Designing an antibody Fv against a Wallemia mellicola inhibitor I9 protein

The target is an inhibitor I9 domain-containing protein from the fungus Wallemia mellicola, and the sequence used may be just one domain of it.

Target sequence: MNAEQHERYIVVFKDSASDAEIKNYAQEVESGGGKIVHHYNPDGIMKSFAGHIPQNVYTSLSAQSGQSPIDFIEKDKEMKIQ

Starting antibody Fv: VH: EVQLLESGGGLVQPGGSLRLSCAASGFTFNDYLVAWVRQAPGKGLEWVSLLLVYSNKTYYADSVKGRFTISRDNSKNTLFLQMNRLRVEDTAVYFCVRSQSRALLYLALWGRGTLVTVSS VL: DIQMTQSPSTLSASVGDRVTMTCRASQTIYDLLAWYQQKPGKAPKLLIYQASNLQSGIPSRFSGSGSGTEFTLTISSLQPDDVATYYCQQYDQLLTFGLGTKVEIK

Modelled complex:
């Protein structure tokens, strides 16, 4: 399956997250068959990256929320005006 | 239904202060990134201040740092911009704006703007 | 500090023309670019986000393309209702607007 066929998400990290931790999570996405489209910028206002994330990887990342440096994950393509 | 409504603009002398308010309806601020953007007469758009509602972090353009303060009340339906030591170059229409996204700053919802004129 | 350079500053075209305007970032912003339309006396309106995604309710004659440092807004067939100033805005680091492209009918 082509990596771009997976849903696109933005993964946002807690302020306490280290650069190394964030990069490790981005590598987990790629190792699981995903693709990073917006790499983490250490100089940015948000500790985040965006990528195409396979469903099993997304489920794993979401399940860790209370115990991990991840703050939240937002789906990047299904924005609705409410 | 979903809207932002600014108020508090007006005429003020240089060195003066003014407080802008932005009332939100039809949504809660807690899920969005909010900002103030201004436009001087006949000029382009300039961001002024940003509030990352989920983390309460605030950011300011260099031109207003130390003079302006963005905040919200505990009800979280009203955003404020406290403007101190106003200068003539602060004259502009001030827009209250909100992101579509919790994380990304593309600005889908704009208020109508409120005019601030700083003049002797 | 990411600077956004828009060109041309003013663009004159006839109804029905294909209109193209550009926005250049001083460093890569990936696809984190939005386009806005502003008519005199009104607030800006979001047209495009993520460089190429058309906002809901915007006519399909508007399209965006580009990534990295160079971006294009295209109006496939200019209409009188499209007379406006168009701003690009990066959102990779804080936010920065270009100075705008004013589109006129000749």

The site spans strands and loops of the target. It includes hydrophobic I10, I45, M46 and F72, a polar stretch around H38, and charged residues such as R8, D15 and E74. Antibody residues are always marked heavy or light, and unmarked residues belong to the target. Numbering runs sequentially along each chain and follows no antibody scheme.

All structures and binding outcomes here are predictions, with no affinity measurements behind them. Each design makes one swap in the parent, the best design up to that point.

Problem 1. How does light L95Y, in CDR-L3, fare? Solution: Predicted affinity increases greatly, and this design becomes the parent. The leucine has no steady target contact, whereas the tyrosine packs against I45, probably because its ring reaches farther. Heavy A103, heavy L104 and heavy L105 also gain contacts with E74, D76 and I45 respectively, while heavy R102 loses a backbone hydrogen bond to E74.

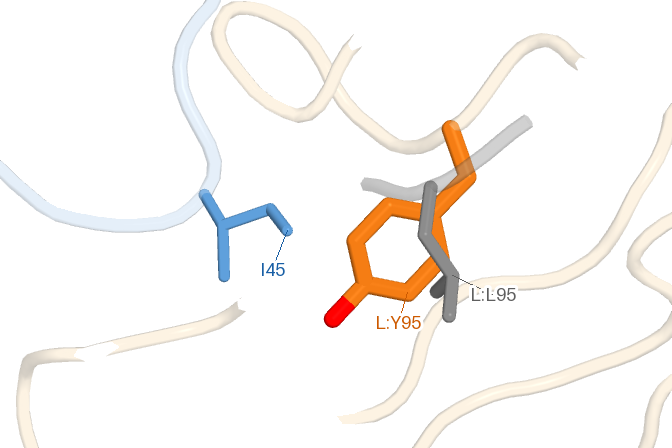
Light L95Y beside I45, with the old side chain gray, the new one orange and target residues blue. Each close-up shows one of several predicted models, with close polar atoms joined by dashes; a bond that most other predictions lack is treated as absent in the text.

Problem 2. What does light Q93N do in CDR-L3? Solution: The prediction is about level, so the parent stays. Glutamine rests against D43, while the shorter asparagine only grazes D43, G44 and I45. Heavy L105 also loses contact with I45, but these losses appear to cost little.

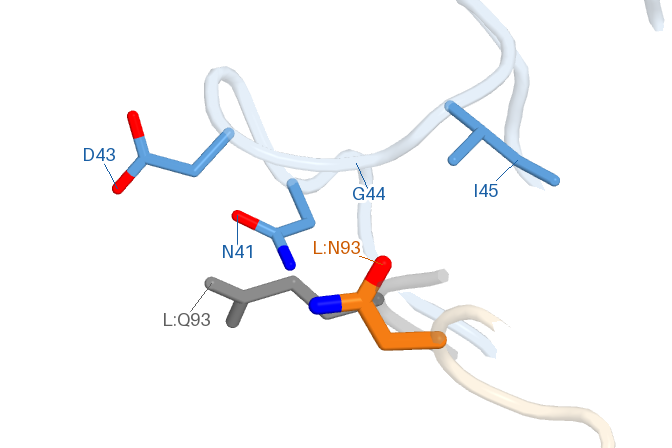
Light Q93N with N41, D43, G44 and I45.

Problem 3. Where does heavy A103R, in CDR-H3, rank? Solution: It comes out far behind in the prediction and is dropped. Alanine sits against I10, F72 and E74, with a backbone hydrogen bond to E74. Arginine keeps the packing but trades that bond for an E74 salt bridge and a hydrogen bond to the K75 backbone. Although heavy R102 also gains a salt bridge to E74, heavy S101 loses its bond there, and heavy Y59 and heavy L104 lose packing. The added bulk may disturb a closely fitted loop.

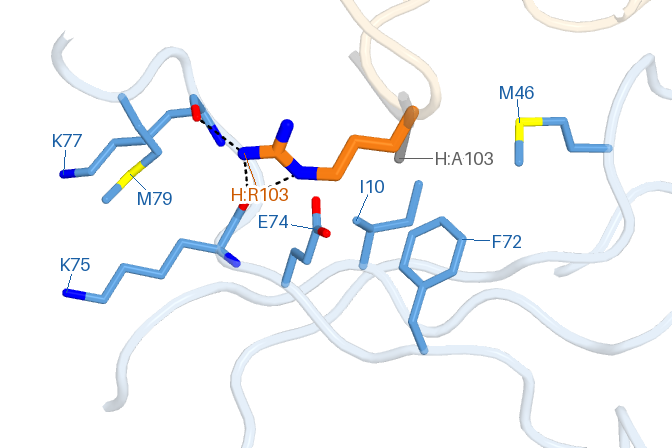
Heavy A103R with I10, F72, E74 and K75.

Problem 4. What follows from heavy L105Y in CDR-H3? Solution: The swap is predicted to weaken binding greatly and is not kept. Both side chains contact I45 and M46, but with tyrosine, heavy L52 leaves M46 and light Q50 loses its hydrogen bond to the D76 backbone. The ring plausibly takes more room than this spot offers.

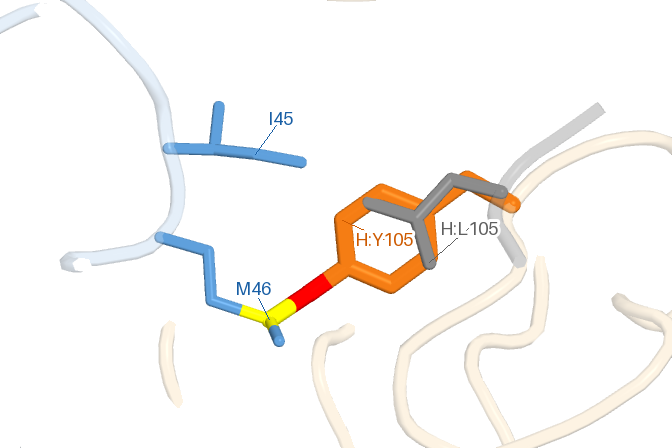
Heavy L105Y with I45 and M46.

Problem 5. How does light L32F, in CDR-L1, compare with the parent? Solution: It is inferior by the score, so leucine stays. Either residue lies against H38, and light D92 gains a contact there after the swap. The contacts do not explain the decline.

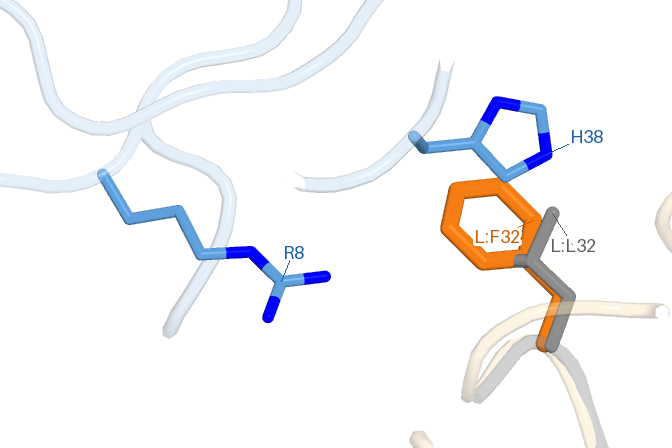
Light L32F with R8 and H38.

Problem 6. What is the effect of light Y30D in CDR-L1? Solution: Predicted affinity hardly moves, and the parent stands. Tyrosine packs against H38 and H39, while aspartate contacts V37 and H38 and hydrogen bonds to the backbone and side chain of H39. These bonds may offset losing the ring, along with the packing of heavy Y59 against I45 and heavy A103 against E74.

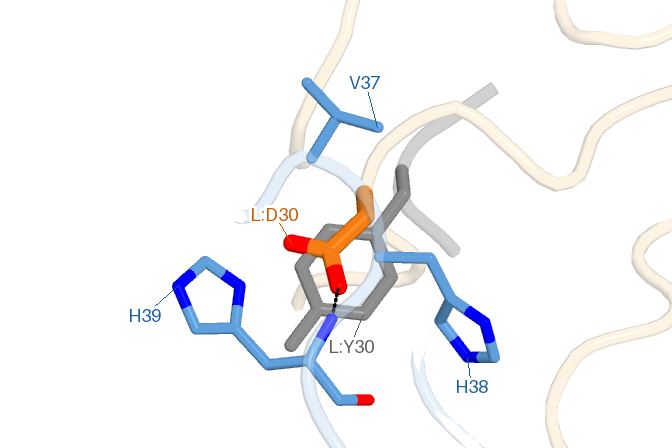
Light Y30D with V37, H38 and H39.

Problem 7. What happens with heavy L104R in CDR-H3? Solution: The design comes out ahead in the prediction and becomes the parent. Leucine touches I10, D76 and K77. Arginine keeps the D76 contact and forms salt bridges with E74 and E78, suggesting that a long, positive side chain suits this largely acidic patch.

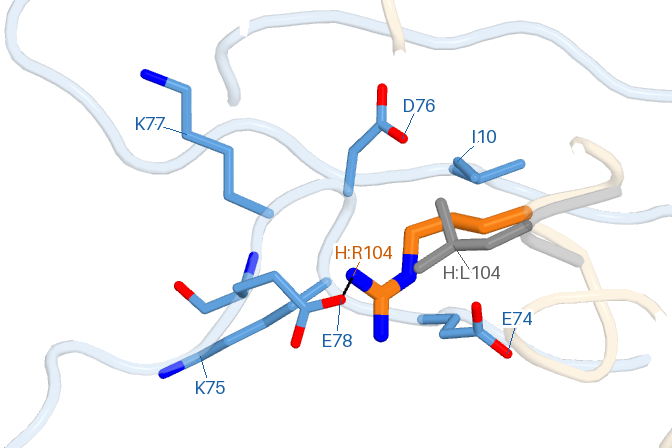
Heavy L104R with I10, E74, D76, K77 and E78.

Problem 8. How does light Y95D, in CDR-L3, turn out? Solution: Predicted affinity decreases, so tyrosine is retained. Aspartate gives up the ring's contact with I45 and finds no steady partner. Heavy L33 also leaves I45, and heavy A103 and heavy R104 lose their bonds to E74, although heavy Y54 and heavy R102 gain contacts. Since leucine also lacks steady contact here, reaching I45 seems to be what matters.

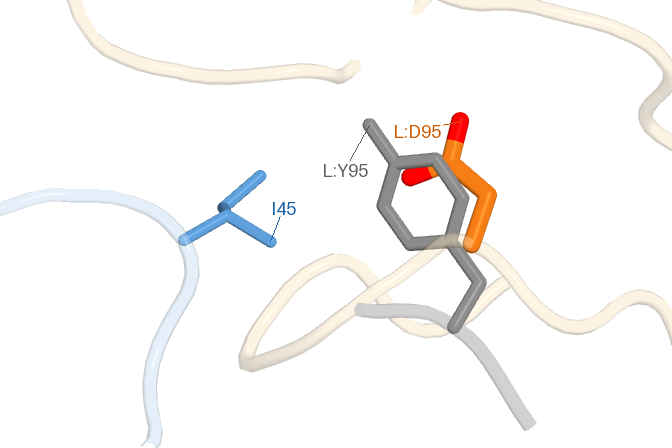
Light Y95D with I45.

Problem 9. What does heavy R102G do in CDR-H3? Solution: It is far inferior by the score and is discarded. Arginine lies against F72, whereas glycine only brushes M46, F72 and E74. Among other shifts, heavy A103 loses its backbone hydrogen bond to E74. Removing the side chain probably both costs packing and loosens the loop.

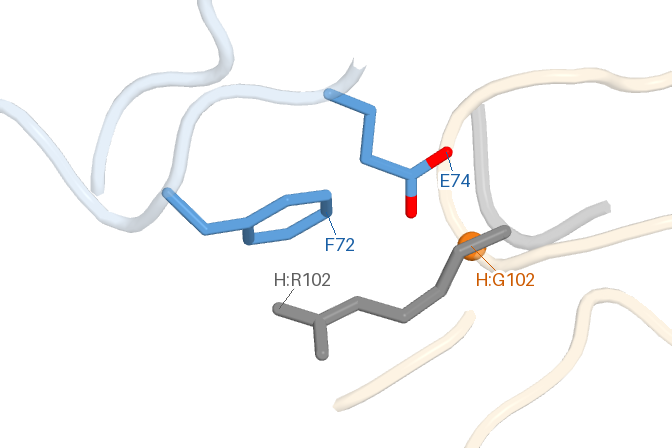
Heavy R102G with F72 and E74.

Problem 10. How does heavy A103K, in CDR-H3, fare? Solution: Predicted affinity decreases sharply, and alanine stays. Lysine still contacts I10, F72 and E74 and reaches the K75 backbone, but the backbone hydrogen bond to E74 disappears. Heavy S101 and heavy R104 lose their bonds to E74 too. Together with the arginine result, this suggests that a long, positive side chain fits poorly here.

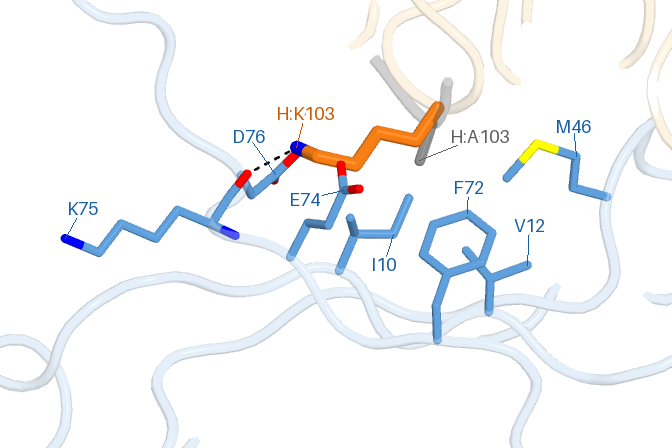
Heavy A103K with I10, F72, E74 and K75.

Problem 11. What follows from light L94F in CDR-L3? Solution: The swap is predicted to strengthen binding, and the design becomes the parent. Leucine scarcely reaches I45, while phenylalanine packs against it, and light Q93 gains a hydrogen bond to N41. These gains apparently outweigh the loss of the heavy Y59 bond to the I45 backbone and the heavy R104 salt bridge to E78.

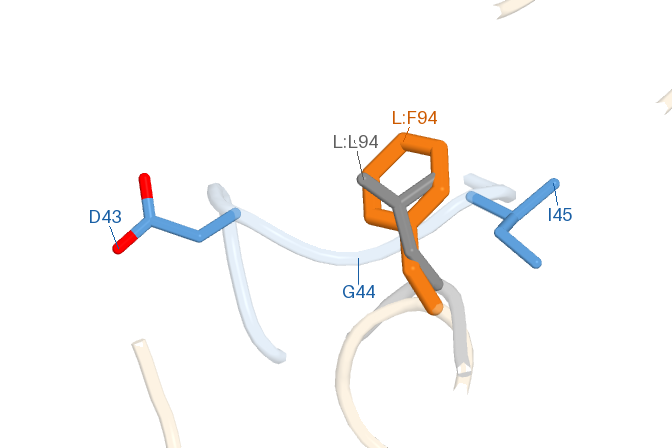
Light L94F with D43, G44 and I45.

Problem 12. Where does heavy Y54W, in CDR-H2, rank? Solution: By the score it roughly ties with the parent, which stays. Tyrosine contacts F72 and tryptophan contacts M46 instead, while light Q50 loses its contacts with R8 and D76. One hydrophobic partner may substitute for the other.

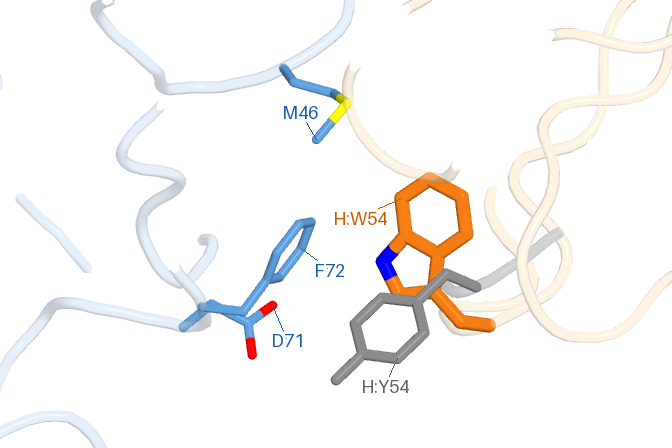
Heavy Y54W with M46, D71 and F72.

Problem 13. What is the effect of light D92Y in CDR-L3? Solution: Predicted binding is essentially unchanged, so aspartate remains. Both residues rest against N41, but tyrosine replaces the hydrogen bond to N41 with one to the H39 backbone. The exchange looks about even, although light Q50 loses its bond to D76.

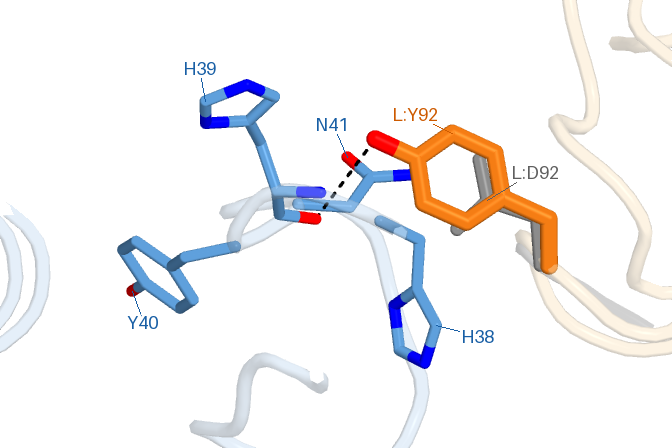
Light D92Y with H38, H39, Y40 and N41.

Problem 14. How does heavy Y54F, in CDR-H2, compare? Solution: It comes out about even in the prediction and is not adopted. Like tryptophan, phenylalanine shifts the contact from F72 to M46. The tyrosine hydroxyl seems dispensable.

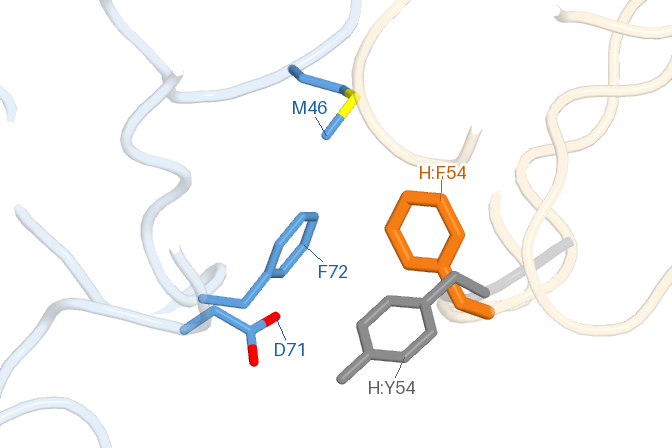
Heavy Y54F with M46, D71 and F72.

Problem 15. What happens with heavy L50I in CDR-H2? Solution: Predicted affinity holds about steady, and the parent is kept. Leucine packs against I45, while its differently branched isomer only skims it. With several other side chains around I45, this contact may add little.

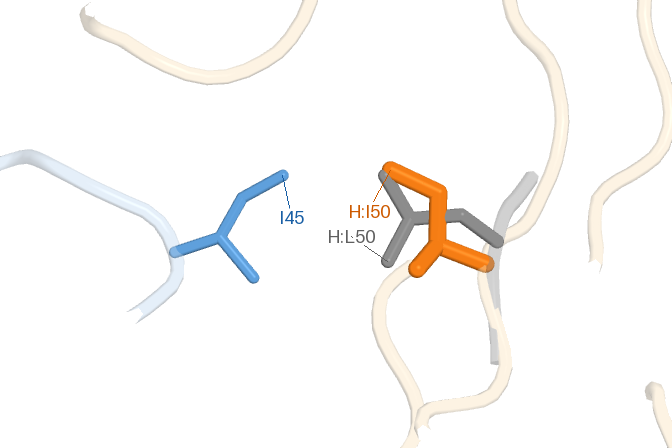
Heavy L50I with I45.

Problem 16. How does heavy L52F, in CDR-H2, turn out? Solution: The design falls far behind in the prediction and is set aside. Phenylalanine keeps leucine's contact with I45 and adds M46. However, light Y95 loses I45, light Q93 loses its bond to N41, and light Q50 leaves R8. The larger ring may crowd the target loop and displace the light chain's contacts.

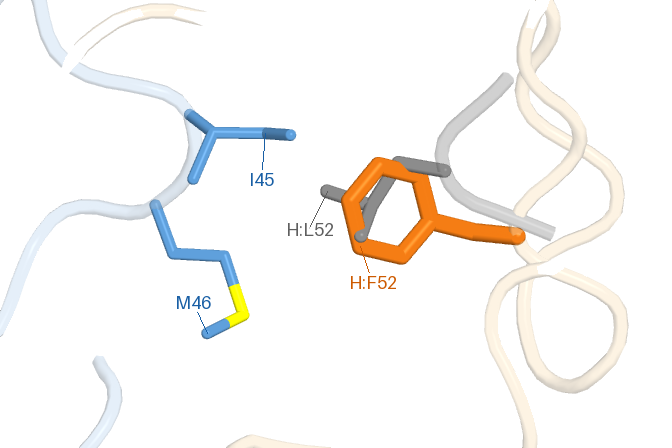
Heavy L52F with I45 and M46.

The best design overall carries light L95Y + heavy L104R + light L94F. It comes out far ahead of the start in the prediction, and its interface is modelled with confidence.

Final design: VH: EVQLLESGGGLVQPGGSLRLSCAASGFTFNDYLVAWVRQAPGKGLEWVSLLLVYSNKTYYADSVKGRFTISRDNSKNTLFLQMNRLRVEDTAVYFCVRSQSRARLYLALWGRGTLVTVSS VL: DIQMTQSPSTLSASVGDRVTMTCRASQTIYDLLAWYQQKPGKAPKLLIYQASNLQSGIPSRFSGSGSGTEFTLTISSLQPDDVATYYCQQYDQFYTFGLGTKVEIK

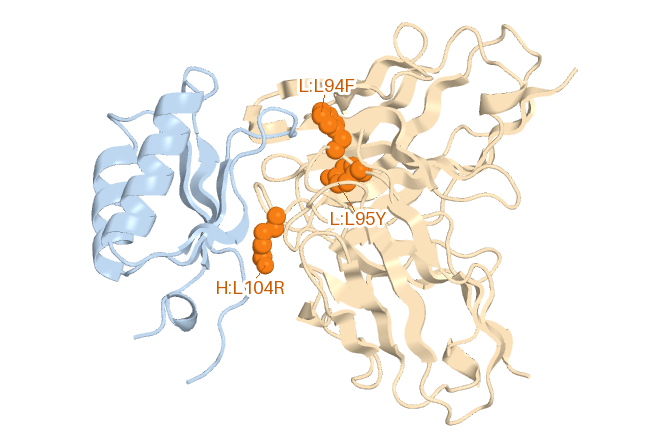
The whole final complex, with the target pale blue, the antibody pale orange and side chains that differ from the start as orange spheres.

For this target, the predictions favor a hydrophobic enclosure around I45, with aromatic rings at light 94 and light 95 and leucines at heavy 52 and heavy 105. In CDR-H3 they favor heavy R102 against F72, a small alanine at heavy 103 against I10 and F72, and a positive arginine at heavy 104. E74 ties this loop down through heavy S101, the heavy A103 backbone and heavy R104. Beside H38, leucine is preferred to phenylalanine at light 32.

The swaps tried at light 30, light 92, light 93, heavy 50 and heavy 54 make little predicted difference. The predictions argue against long, positive residues at heavy 103, glycine at heavy 102, aspartate at light 95, and the aromatic replacements tried at heavy 52 and heavy 105, even where a swap adds contacts of its own.